Our target is a NUDIX hydrolase from Actinomycetota, one of a family of enzymes that cleave nucleoside diphosphate derivatives. The site we are looking at combines a strand whose backbone is open to hydrogen bonding with a patch of hydrophobic side chains and a few charged neighbors.

Here is the target: MTIGDPSWFETHASRVVHAGYSTVRIDTVGLPGGGRMEREVVEHDDAVAIVPVTDDGDVLLLRQYRQPLGGYILEVPAGTLDVDGEEPEACGRRELREEIQHEASSWTWLTTFHNSAGWSTERTHVYLATGLRVSQMPEGFEPEAEEADMEVVALPFAAAREMVGDGTLTDAKSVIGILLAEPHVI

And here is our starting minibinder, 68 residues long: MKVIFFIDVDGKEKLALLLGEIDGIYYLKPPLVFEPDPYYEAKKNEKGEYVATKETEDPSKYKKFLNR

All the structures and binding effects we discuss come from computation, and none has been measured.

At the start, binder loop residues P31 and V33 form backbone hydrogen bonds with target A154 and V152. Binder L32 lies against target E151, and F34 against I100, Q101, H102 and V152. From the binder's first two strands, V3, F5 and L15 together cover target L74, L155, M163 and T168.

## Candidate 1

We begin with F5→Y + P31→R, which is predicted to improve binding. In the binder's loop, proline rests against target V153 and L155. Arginine gives up that packing but keeps the backbone bond with A154, adding a further hydrogen bond to that backbone and a salt bridge with target D58.

On the first strand, tyrosine only grazes target T168, where phenylalanine sits more snugly. Elsewhere, binder K14 gains a salt bridge with target E151, and binder L17 meets target P156. Arginine looks the likelier contributor, though the replacements arrive together. Both enter our baseline, the best design so far.

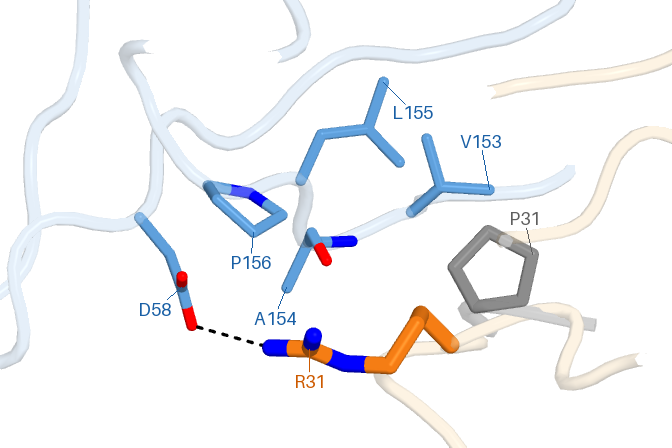
P31→R near target D58, V153, A154 and L155, with the old side chain gray, the new one orange and target residues blue. Here and below, any dashes link polar atoms that lie close in one sampled model; a bond that most other predictions lack is treated as absent in the text.

## Candidate 2

L32→E + V33→S is strongly disfavored by the calculation, which finds no reliable bound arrangement. We can only reason from the old contacts. Glutamate would bring a negative charge beside target E151, while serine would offer little hydrophobic surface to V152, V153 and A154. We keep the baseline.

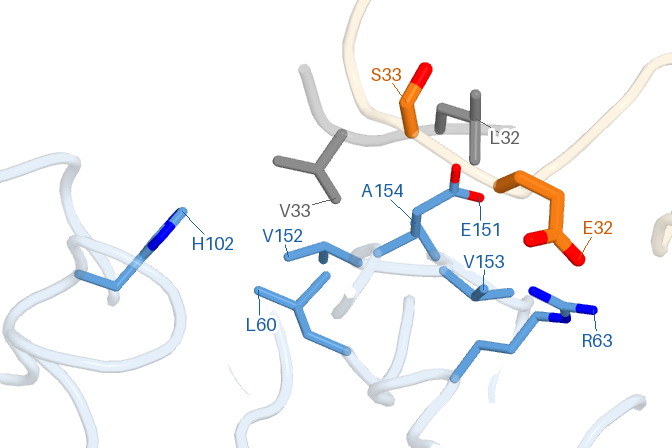
L32→E + V33→S beside target E151, V152, V153 and A154.

## Candidate 3

With V3→A + L15→V, predicted binding is stronger. Both strand residues shrink while staying nonpolar. Alanine still reaches target L155 and M163, and position 15 shifts from target L155 to L74 and V153.

Binder Y5 now lies against target M163 and hydrogen-bonds to the backbone of T168, although binder E13 loses a salt bridge with target R63. Perhaps the smaller side chains let the strands settle more comfortably. We carry both forward.

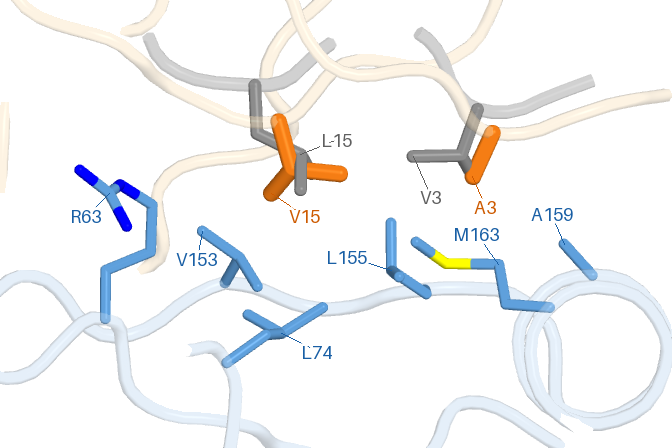
V3→A + L15→V among target L74, V153, L155 and M163.

## Candidate 4

Back in the loop, P30→V + L32→F is predicted to impair binding. Proline's light touch on target V153 disappears, while phenylalanine reaches V153 as well as E151. Binder F34 also gains target H102 and V134, but R31 loses its extra hydrogen bond to target A154. The added packing may come at the cost of loop geometry, and the baseline stands.

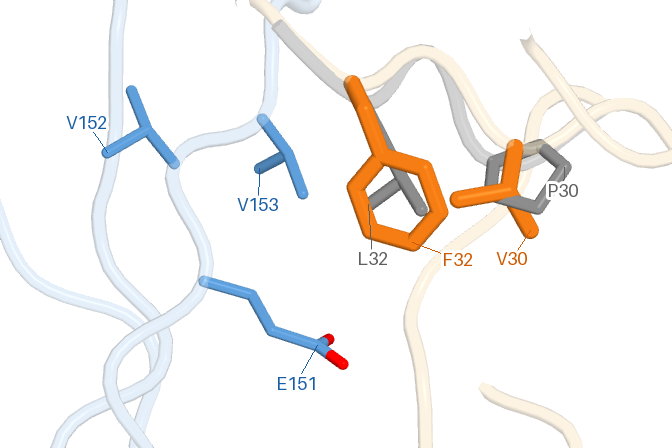
P30→V + L32→F alongside target E151, V152 and V153.

## Candidate 5

P30→K + R31→P is predicted to be very damaging, and no convincing complex emerges. Proline cannot reproduce arginine's salt bridge with target D58, and lysine removes a backbone constraint next door. Either could unsettle the loop, so we have no single explanation. Neither is kept.

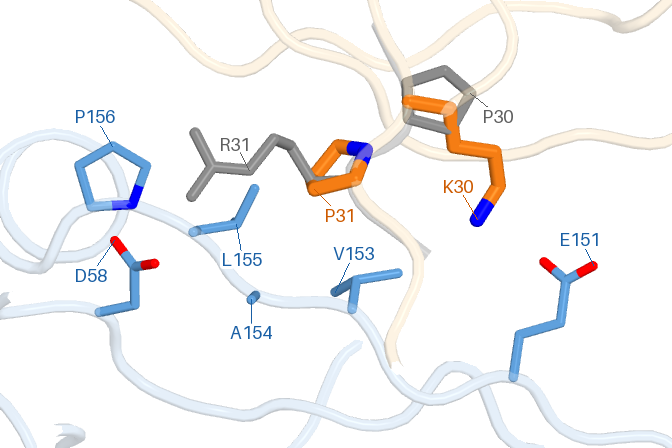
P30→K + R31→P laid onto the baseline's pose, near target D58, V153 and A154.

## Candidate 6

For A3→E + L32→V, predicted binding is far weaker, and the binder's placement becomes uncertain. Alanine faces target L155 and M163, a greasy spot where a carboxylate would probably shed water without finding a partner. Valine also shortens the side chain resting on target E151. We leave both behind.

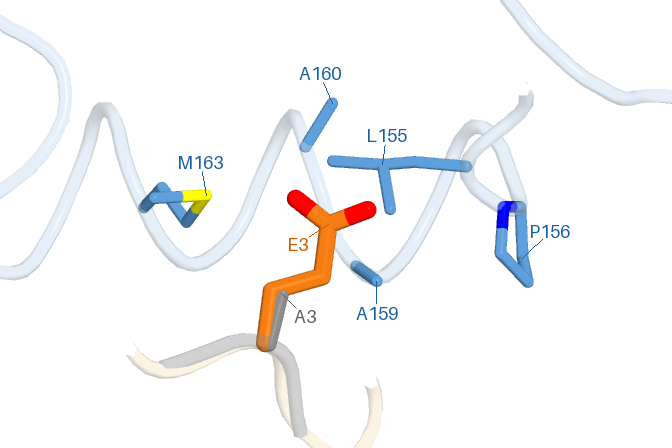
A3→E laid onto the baseline's pose, near target L155, A159 and M163.

## Candidate 7

On the binder's second strand, K14→W + L17→M is predicted to be harmful. Tryptophan keeps lysine's packing against target R63 and E151 but cannot form its salt bridge with E151. Methionine retains target P156 and adds A159.

Meanwhile, binder K12 approaches the like-charged target R63, and binder L32 loses target E151. Poorer electrostatics may outweigh the new packing, and the baseline is unchanged.

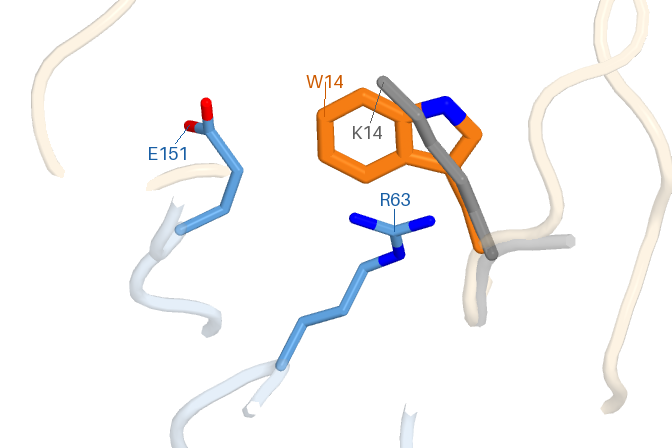
K14→W next to target R63 and E151.

## Candidate 8

The calculation favors V9→L + S60→T. Both positions lie in binder loops, and neither holds a lasting contact with the target before or after. The contacts therefore don't explain this gain. The pair joins the baseline.

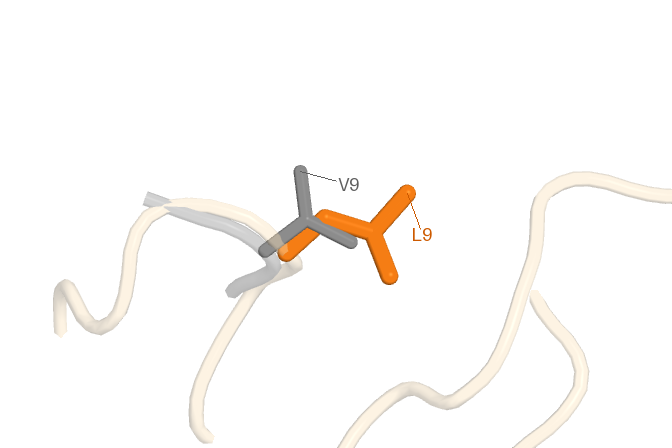
V9→L, with no target residue near enough to draw.

## Candidate 9

Y5→R + V15→A is predicted to impair binding severely. Arginine preserves tyrosine's hydrogen bond and packing with target T168, but loses M163. Alanine keeps only target L74, where valine also covers V153 and M163. Together they seem to leave too little nonpolar surface on the hydrophobic patch, and we set them aside.

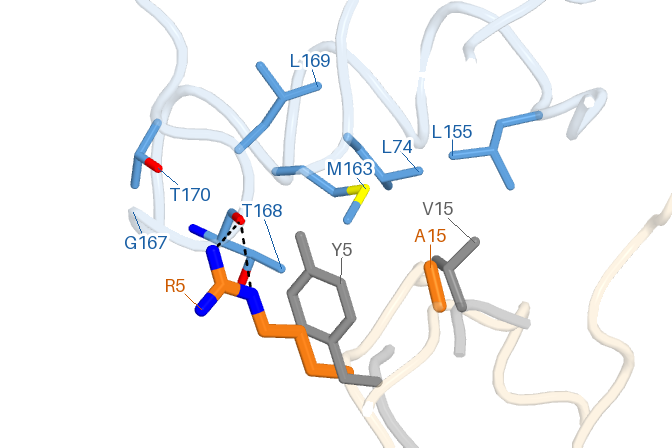
Y5→R + V15→A with target L74, M163 and T168.

## Candidate 10

Restoring two starting residues, Y5→F + R31→P, makes predicted binding much weaker. Phenylalanine covers target L74, M163 and T168, but lacks tyrosine's hydroxyl and loses the hydrogen bond to T168. Proline lies along target V153, A154 and L155, without the D58 salt bridge or the extra bond to A154. Broader packing apparently cannot make up for these polar links, so Y5 and R31 stay.

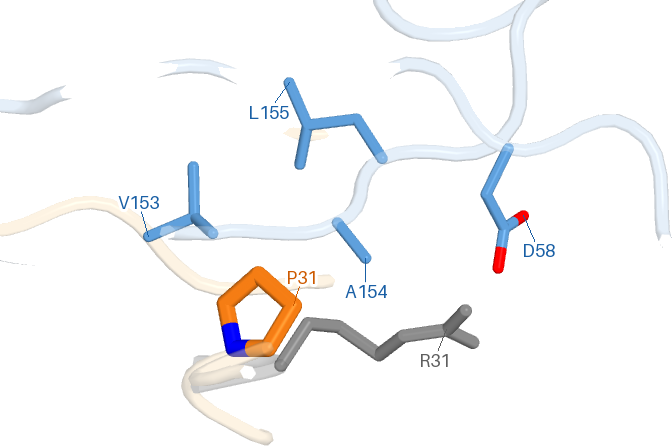
R31→P facing target D58, V153, A154 and L155.

## Candidate 11

Y5→E + V33→S is predicted to be highly damaging, with no dependable bound structure to inspect. Glutamate would put a charge where tyrosine's ring meets target M163. Serine could still make backbone bonds, but would poorly replace valine's packing along target V152 to A154. We may be stripping hydrophobic contact from two places at once. The baseline holds.

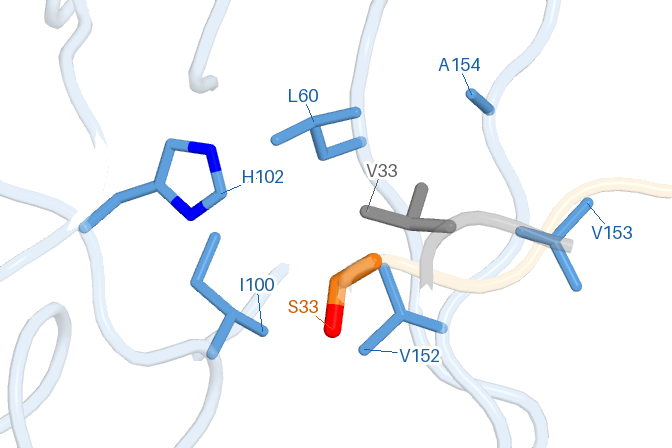
V33→S near target L60, V152, V153 and A154.

## Candidate 12

The calculation heavily disfavors V15→L + R31→P. Leucine keeps target L74 but trades V153 and M163 for L155, and proline again forfeits the bridge to target D58. Binder Y5 also loses its hold on target T168, and K14 its packing against target E151. The longer leucine might displace the strands, though we cannot separate that from proline's effect. Neither goes forward.

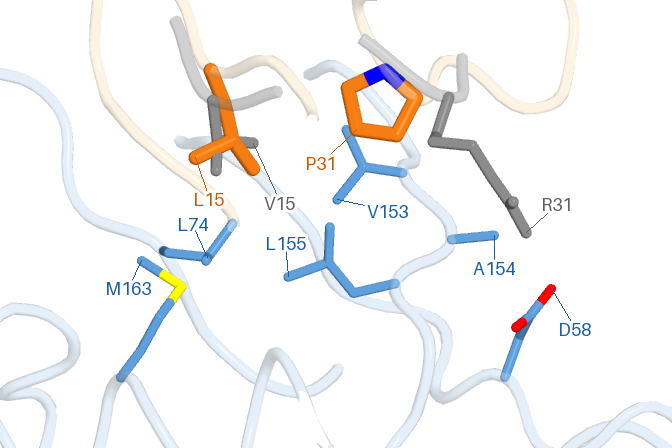
V15→L + R31→P with target D58, L74, L155 and M163.

## Candidate 13

R31→P + P38→L is predicted to be very harmful. Loop position 38 makes no persistent target contact with either side chain. At position 31, backbone pairing with target A154 survives, but the D58 salt bridge and extra hydrogen bond go, and binder L17 slips off target P156. This again suggests that arginine matters, although leucine could affect the binder's own shape. We retain the baseline.

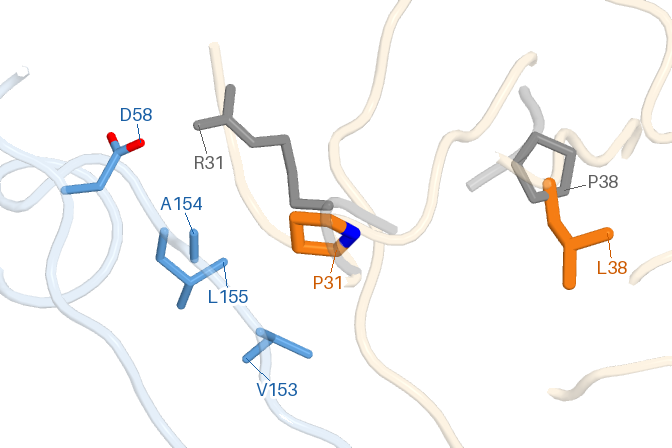
R31→P + P38→L, shown with target D58, V153, A154 and L155.

## Candidate 14

With K14→M + L17→Q, predicted binding is again far weaker. Methionine lies against target R63 and E151, but has no charge to sustain lysine's salt bridge. Polar glutamine lets go of target L155 and P156, which leucine covers.

Binder M1 picks up P156, and binder K12 presses against target R63, bringing positive charges together. Lost packing and poorer charge pairing probably both contribute, and we drop the pair.

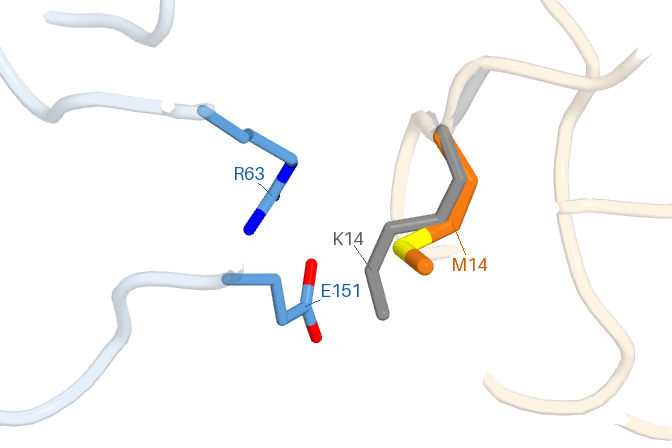
K14→M beside target R63 and E151.

## Candidate 15

M1→G + L32→I is disfavored by the calculation. The binder's first residue only brushes target A159 either way, and isoleucine rests on target E151 as leucine does. These contacts offer no clear reason for the loss, and the baseline stays.

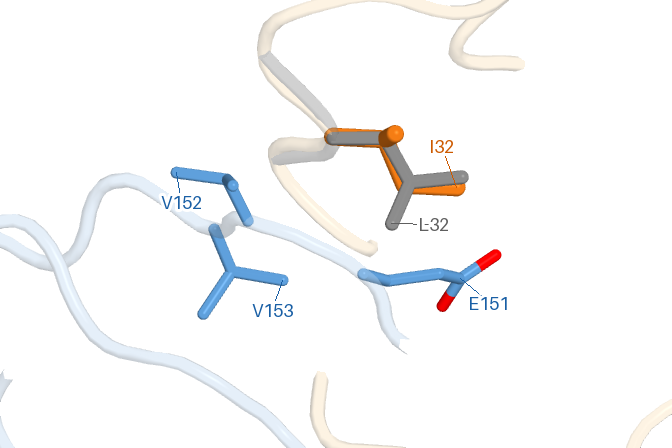
L32→I near target E151, V152 and V153.

## What the predictions favor

Our best design is candidate 8, with predicted binding far stronger than at the start. It carries V3→A + F5→Y + V9→L + L15→V + P31→R + S60→T.

Its sequence is: MKAIYFIDLDGKEKVALLLGEIDGIYYLKPRLVFEPDPYYEAKKNEKGEYVATKETEDPTKYKKFLNR

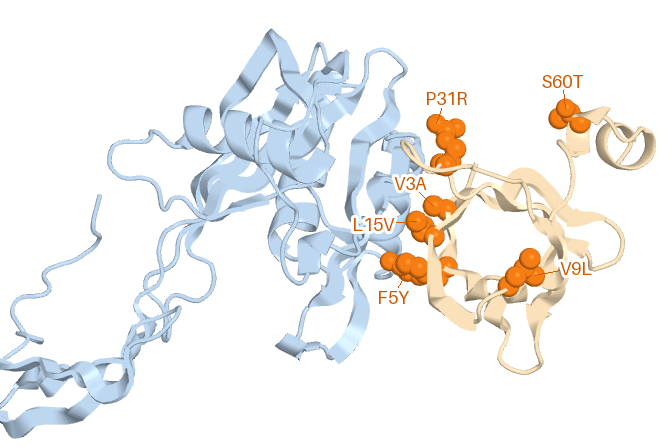
The whole final complex, with the target pale blue, the binder pale orange and side chains that differ from the start as orange spheres.

So what does this target want? In the binder's loop, the predictions favor backbone pairing from positions 31 and 33 to target A154 and V152, with arginine at 31 reaching target D58. Hydrophobic L32, V33 and F34 supply the packing alongside.

On the binder's strands, they favor nonpolar side chains of suitable size: alanine at 3, valine at 15 and leucine at 17, over target L74, V153, L155, P156 and M163. Tyrosine at 5 combines packing with a hydrogen bond to target T168, and lysine at 14 complements target E151.

Because the replacements come in pairs, these individual preferences remain inferences. Taken together, the predictions advise against putting charged or strongly polar side chains at the hydrophobic contacts, returning proline to position 31, or trading the salt bridges with target D58 and E151 for extra packing.